The target was a DUF4240 domain-containing protein from Streptomyces.

Target sequence: MIDTFWKMVDAQLNELKKAKTADDVIKILGETREGEAFFAGGSGDDVMGALFGAGWSLEWAEADYYWLMKAPDGSQITYIEGDVYRGDKR

Starting antibody Fv, numbered sequentially along each chain: VH: QVQLQESGPGLVKPSETLSLTCSISGVSISDHKWSWIRQSPGKGLEWIGYIIAEQFTLYNPSLKSRLTISVDTSKNQFSLKITSVTAADTAVYYCASSFLIRSFFLDYWGQGTPVTVSS VL: EIVLTQSPATLSVSPGGRASLSCRASQSISNYLSWYQQKPGQAPRLVIYGASNRATDISPRFSGSRSGTDFNLTISRMQSGDFAVYFCQQGLRSPYTFGQGTKLEIK

Computed backbone of the complex, before any changes:
């Protein structure tokens, strides 16, 4: 069992349910470059679900792995196959 | 505590529209992923599609052109429509739910409602 | 589409015995594999999620494991209520797909 990795993924998803800004998301996932992070859990719809739980709204989606969401404060996150970007990066 | 119940006609004529409703209690519709699943002797269990938080709907590509999944939040219900049905749509239809963040697995299921497509 | 292939199609086990059911994914699905039990006339019931975690109220006689793209469900000390059809399901990426089932029957 890869217990430590999946515990980390679960912890990140639970913290994302509390994220109120795009910067919160980048911090929770771990900034890899300015305004960029990566979700290693593999399921983009889990990230989407967590952000819905935090009060975010869907701006557009092409797939469960490619979408843009807007935070309660109006900031945005673009999700592309695990890569996470602050702002609209279509 | 979460309870799901399918309802709708058990017999549908070929070329008409299959229409089912799932009634939800014990949780708000915005707090889960809500799926339709069907089961037939020929194809086994087949995921039809889901809706998340009233905002994101995704359909199985094999059925996509004929499907509509929608929500009525005032009734805490979601529904399935399949247009232009054939005998291949004969199945037991289940509604099911997944938590928003715990991988896609189906924690709660309705009892299932059989639908036969026949003249 | 991710194909899940279950084997065997039918498994006969004596009460008190041990069953081992296999599910193989056509590509990597990480730990996104669940197992369901279905008895005649009933909806499927979640038994294992995340490859190896027991669902609520599931006996420790049930265990799941993963090796790469090969997944196993093991049931020890088989009881009358364990004879059913078992399905695996991948939850990584749509379309979410099920295996064709393994019927576990009394020997």

All complex structures, and the binding effects judged from them, were computed rather than measured.

The first mutant combined heavy-chain L58N with light-chain Y96R and was predicted to strengthen binding. In CDR-L3, Y96 had hydrogen-bonded to target D45, whereas R96 formed salt bridges with both D45 and D64. In CDR-H2, N58 only grazed target D64, against which the leucine had packed. Charge pairing was the likelier benefit, although neither swap was tested alone. This mutant became the running best.

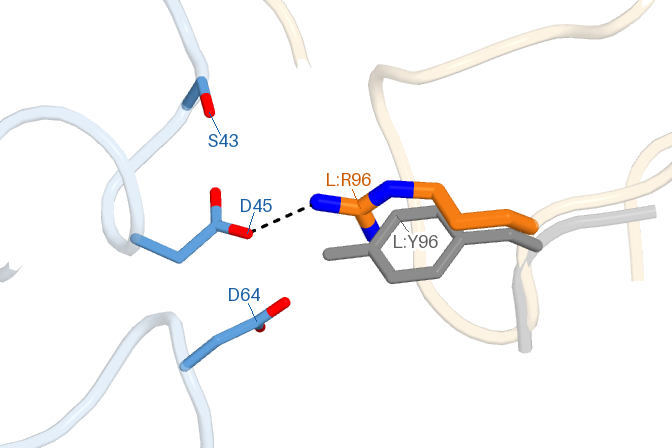
Light-chain Y96R is shown with the old side chain in gray, the new one in orange and target S43, D45 and D64 in blue. The close-ups each come from a single predicted structure, whose polar contacts are dashed; some don't hold up in repeat predictions, and the text doesn't count them.

Heavy-chain I52G with light-chain L92I gave a large predicted loss. I52 in CDR-H2 had packed against target F52, and L92 in CDR-L3 against target G42. The mutant could not be placed reliably, though glycine plausibly left a hydrophobic gap beside F52.

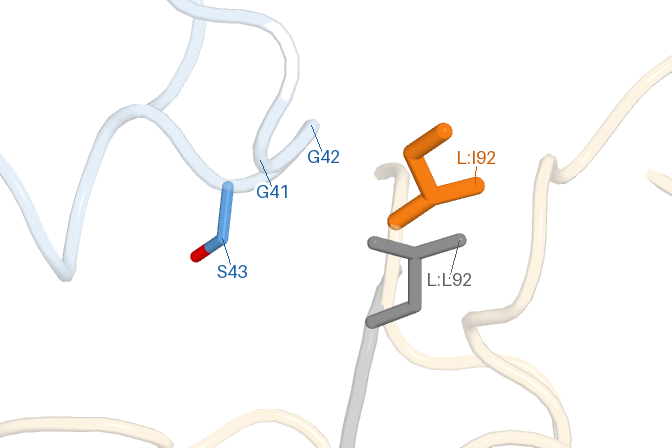
Light-chain L92I is shown with target G41, G42 and S43.

Heavy-chain L100F was predicted to diminish binding. This CDR-H3 leucine had rested on target G49 in a helix, while the phenylalanine made no consistent contact, suggesting a poor fit in this version of the loop.

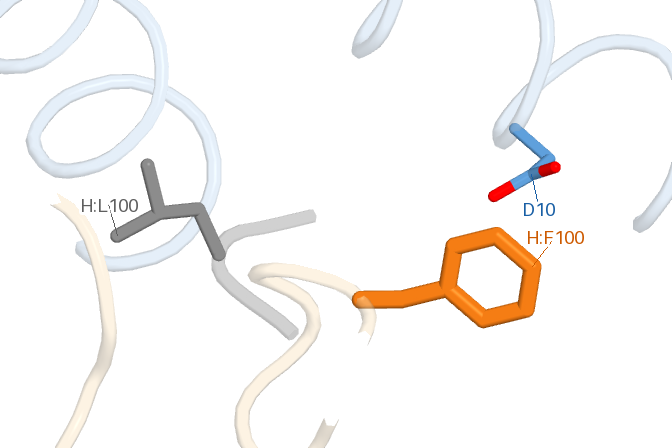
Heavy-chain L100F is shown with target D10, the old binder overlaid on the new pose.

With heavy-chain F56Y and L100F together, predicted binding was reduced. F56 in CDR-H2 had lain against target M48, L58, A61, A63 and D64. Tyrosine gave up A63 but reached target F52 and hydrogen-bonded to the D64 backbone, while F100 stayed on target G49. These contacts did not explain the loss, which L100F had also produced alone.

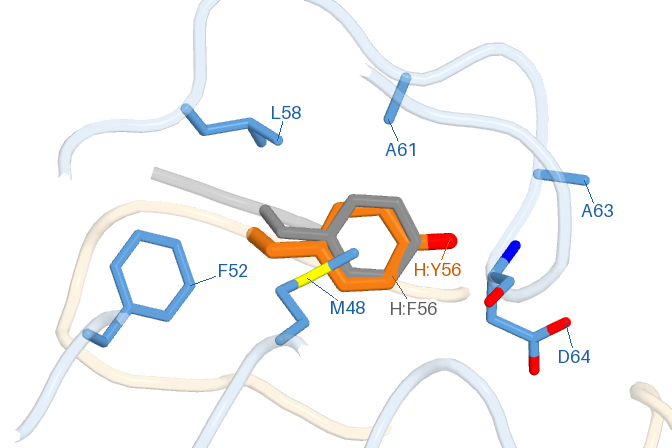
Heavy-chain F56Y is shown with target M48, F52, L58, A61, A63 and D64.

Heavy-chain L100I and S103D, both in CDR-H3, were predicted to weaken binding sharply. No dependable complex emerged. The S103 backbone had hydrogen-bonded to target D46, so an aspartate there may have met charge repulsion, although altered packing on target G49 by I100 could also have contributed.

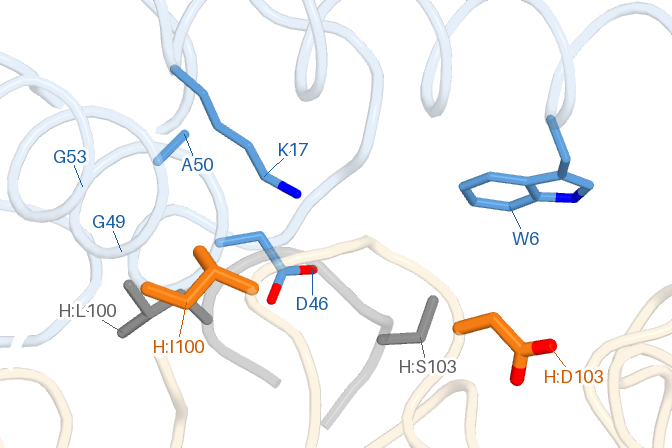
Heavy-chain L100I and S103D are shown with target residues including D46 and G49.

Pairing heavy-chain Q55F with light-chain N31H produced a predicted loss. In CDR-H2, F55 still packed against target F52 but lacked the glutamine's hydrogen bond to the target L58 backbone. In CDR-L1, H31 packed on target I2 and W6, where asparagine had only brushed W6. The added packing apparently did not repay the lost bond to the target strand.

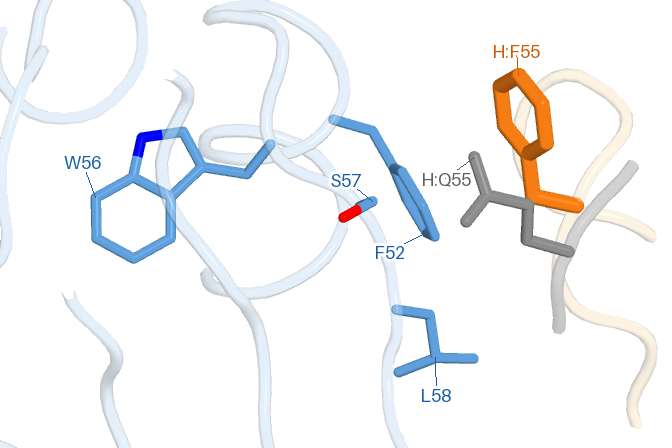
Heavy-chain Q55F is shown with target F52, W56, S57 and L58.

Heavy-chain I101G reduced predicted binding. This CDR-H3 isoleucine had packed against target L13, K17 and A50, whereas glycine only skimmed L13 and D46. Heavy-chain K33 also lost its salt bridge to target D46. The helical surface near position 101 appeared to reward a side chain that could cover it.

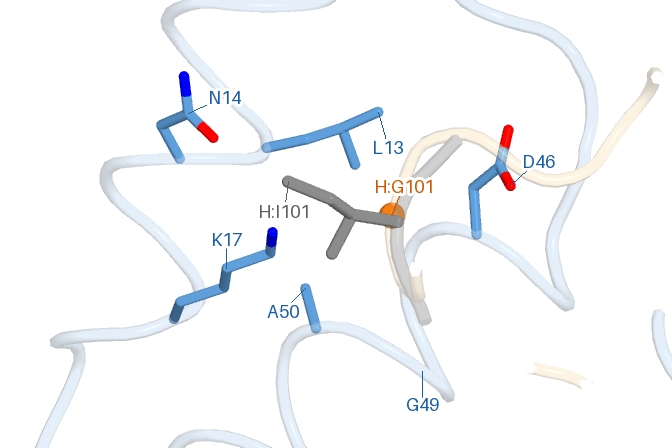
Heavy-chain I101G is shown with target L13, N14, K17, D46, G49 and A50.

Heavy-chain I101R was predicted to boost binding and was carried forward. In place of the isoleucine's contacts, arginine packed on target D10, hydrogen-bonded to N14 and bound D46 through its backbone. Neighboring heavy-chain R102 gained packing on target W6. A long, polar side chain seemed to suit this helix, despite the nearby like charge of target K17 and the loss of heavy-chain K33's salt bridge to target D46.

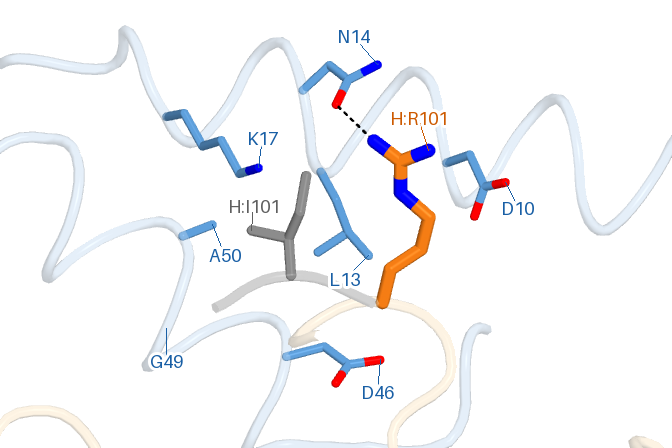
Heavy-chain I101R is shown with target residues including D10, N14, K17 and D46.

Heavy-chain F99R with R101K gave a predicted gain and became the running best. K101 kept the contacts with target D10 and N14, added packing on L13 and avoided the close approach to K17, though its backbone no longer bonded to D46. Also in CDR-H3, R99 lightly touched target D46, where phenylalanine had made no stable contact. Either relief of repulsion or added positive charge near D46 could have helped.

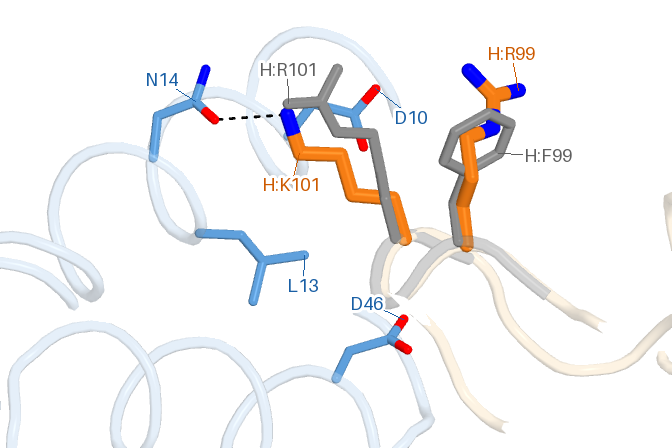
Heavy-chain R101K and F99R are shown with target D10, L13, N14 and D46.

For heavy-chain L100F with K101G, predicted binding was essentially unchanged, and the running best was retained. G101 lost the lysine's contacts with target D10, L13 and N14 but formed a backbone hydrogen bond to D46. F100 packed on target D45, D46 and G49, which leucine had only grazed, so gains and losses may have canceled.

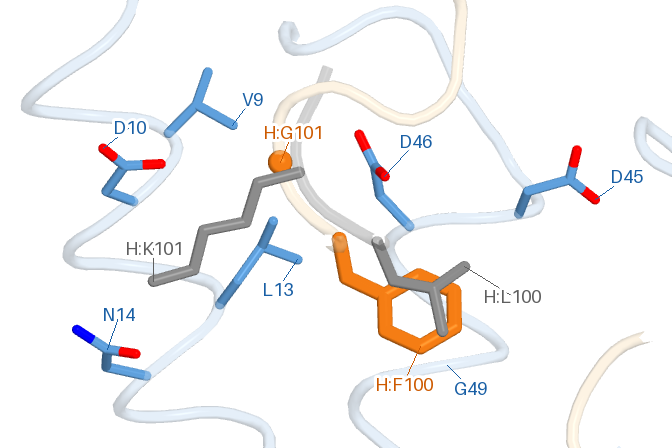
Heavy-chain K101G and L100F are shown with target residues including D10, L13, N14, D45, D46 and G49.

Heavy-chain R99K with F104Y was predicted to diminish binding greatly. In CDR-H3, R99 had been marginal to the interface, while F104 had packed on the target loop at G42 and S43. A hydroxyl might have crowded that loop, but without a reliable pose the cause remained open.

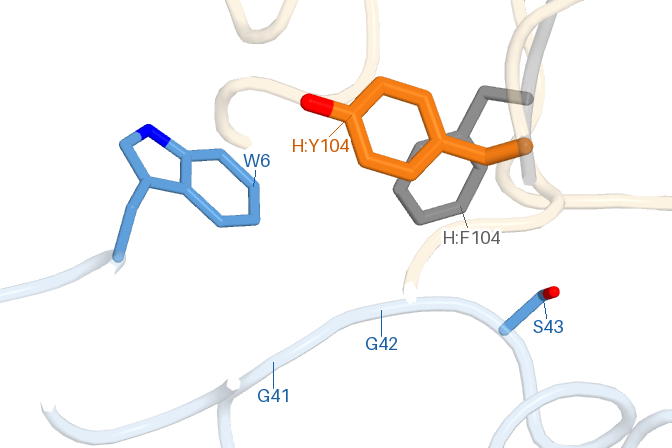
Heavy-chain F104Y is shown with target W6, G41, G42 and S43.

A large predicted loss followed heavy-chain F104T with F105L. The complex was too uncertain to interpret. Threonine probably could not replace the flat ring against target G42 and S43. F105 had made no lasting target contact but may have supported CDR-H3.

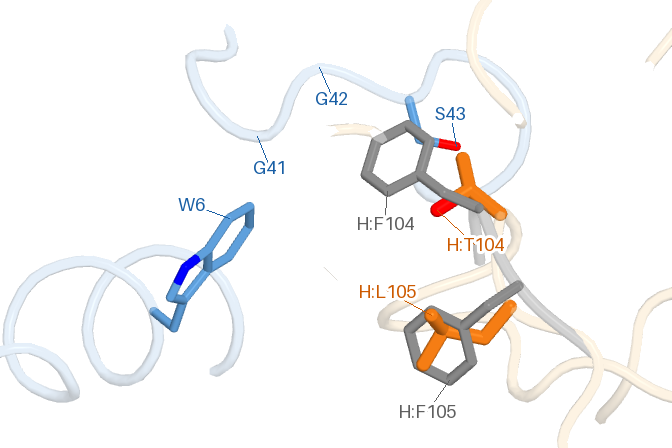
Heavy-chain F104T and F105L are shown with target W6, G41, G42 and S43, the mutant overlaid on the earlier design's pose.

Heavy-chain K101G alone was predicted to weaken binding substantially. Glycine lost target D10 and N14 and scarcely reached L13 and D46. Heavy-chain S103 and F104 also lost contacts with the target loop, suggesting that the lysine helped seat CDR-H3. Comparison with the L100F and K101G mutant implied that F100 had compensated for the missing lysine, perhaps because glycine gave the ring room.

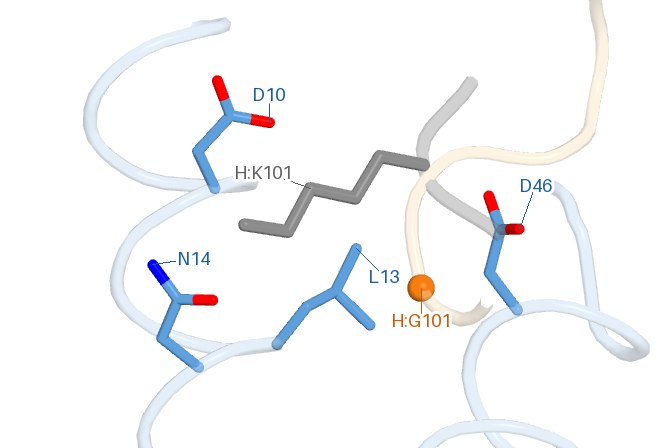
Heavy-chain K101G is shown with target D10, L13, N14 and D46.

With heavy-chain F56D and R99I, predicted binding was greatly reduced. No credible pose was obtained. Aspartate would have put a negative charge on the largely hydrophobic patch covered by F56, next to target D64, while I99 removed a positive charge near target D46.

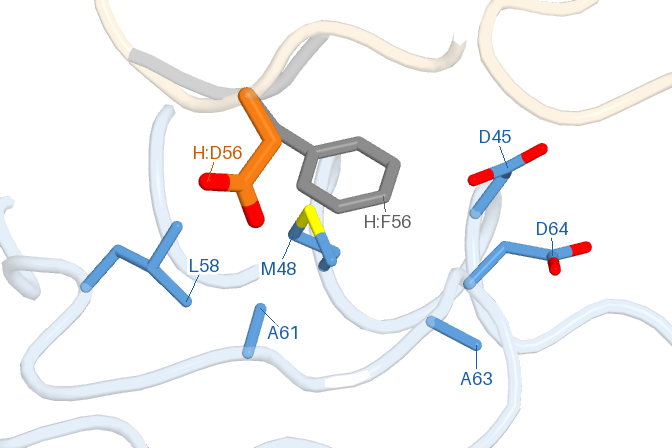
Heavy-chain F56D is shown with target D45, M48, L58, A61, A63 and D64, the mutant overlaid on the earlier design's pose.

Heavy-chain Y50R and I52V, both in CDR-H2, brought a steep predicted loss. Y50 had packed on and hydrogen-bonded to target D45, and I52 had spanned target D45 and F52. The mutant's placement was uncertain. Arginine may have crowded heavy-chain K33 and light-chain R96, which already paired with D45, or valine may have been too short.

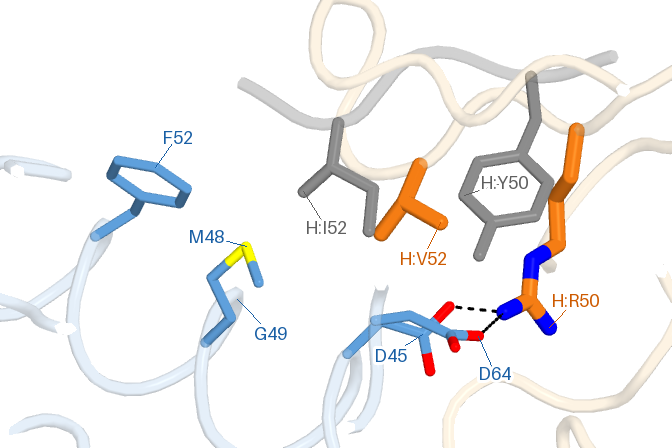
Heavy-chain Y50R and I52V are shown with target D45, M48, G49, F52 and D64.

Heavy-chain N58Q with K101G was predicted to diminish binding markedly. Q58, like asparagine, made only slight contact with target D64. G101 again lost target D10 and N14, and heavy-chain R102 let go of target W6 and D46. The result resembled K101G alone, pointing to the missing lysine.

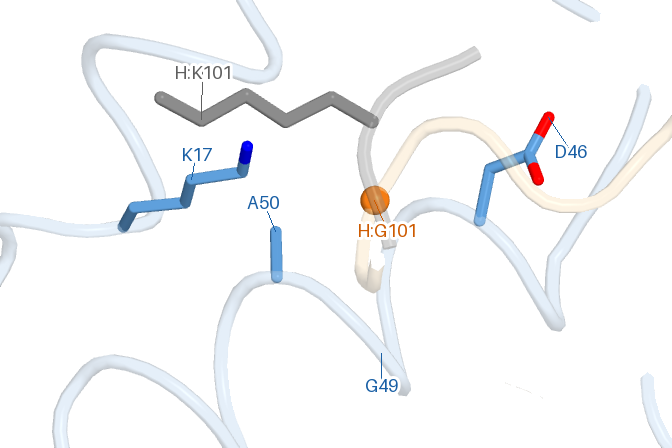
Heavy-chain K101G is shown with target K17, D46, G49 and A50, the old binder overlaid on the new pose.

Heavy-chain I52S with L100I gave a large predicted loss. Its contacts could not be assigned reliably. Serine probably covered target F52 less well than isoleucine, and the branched I100 may have disturbed CDR-H3 near target G49. Both swaps echoed earlier predicted losses, but neither was isolated.

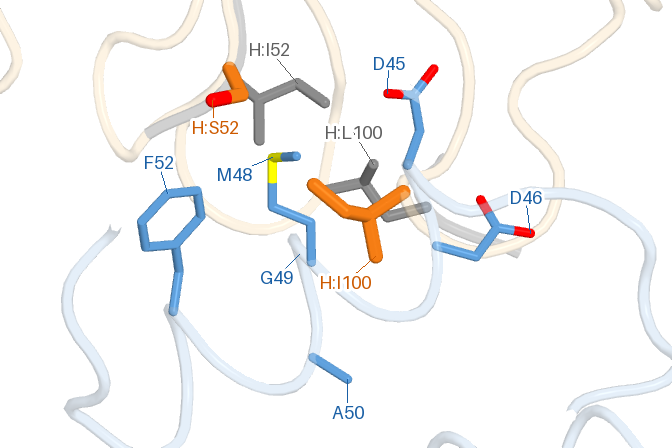
Heavy-chain L100I and I52S are shown with target residues including D45, G49 and F52, the mutant overlaid on the earlier design's pose.

The best design overall carried heavy-chain L58N, F99R and I101K with light-chain Y96R. Its predicted binding was greatly improved over the start, and its interface was modelled with confidence.

Final sequence: VH: QVQLQESGPGLVKPSETLSLTCSISGVSISDHKWSWIRQSPGKGLEWIGYIIAEQFTNYNPSLKSRLTISVDTSKNQFSLKITSVTAADTAVYYCASSRLKRSFFLDYWGQGTPVTVSS VL: EIVLTQSPATLSVSPGGRASLSCRASQSISNYLSWYQQKPGQAPRLVIYGASNRATDISPRFSGSRSGTDFNLTISRMQSGDFAVYFCQQGLRSPRTFGQGTKLEIK

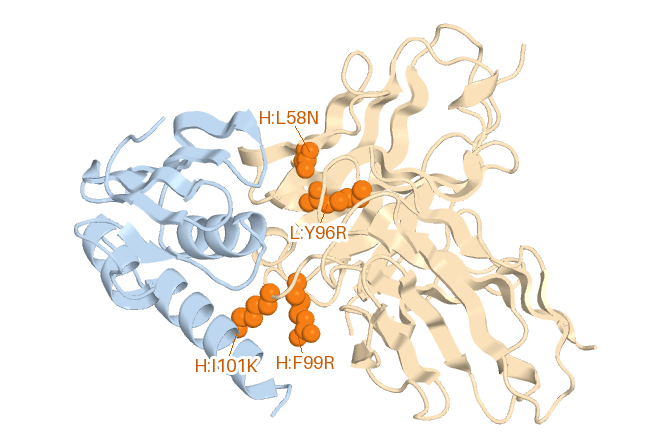
The final complex is shown with the target in pale blue, the binder in pale orange and side chains that differ from the start as orange spheres.

The predictions favored positive charge and hydrogen-bond donors facing the target's aspartates. Light-chain R96 bridged target D45 and D64, heavy-chain K33 and Y50 held D45, heavy-chain R102 paired with D10 while packing on W6, and heavy-chain S103 bonded to S43 and D46. Heavy-chain position 101 did best with a long, basic side chain reaching target D10 and N14, ultimately lysine alongside R99.

Around these polar contacts, the predictions favored hydrophobic packing by heavy-chain I52 on target F52, heavy-chain F56 on the target M48, L58 and A61 patch, and heavy-chain F104 on target G42 and S43. Heavy-chain Q55 supplied a hydrogen bond to the target L58 backbone. The models disfavored glycine at heavy-chain 101 unless F100 accompanied it, and F100 when 101 was isoleucine. On the weaker evidence of paired swaps, they also argued against aspartate at heavy-chain 56 or 103, smaller residues at 52, isoleucine at 100, and replacement of Y50, Q55 or F104.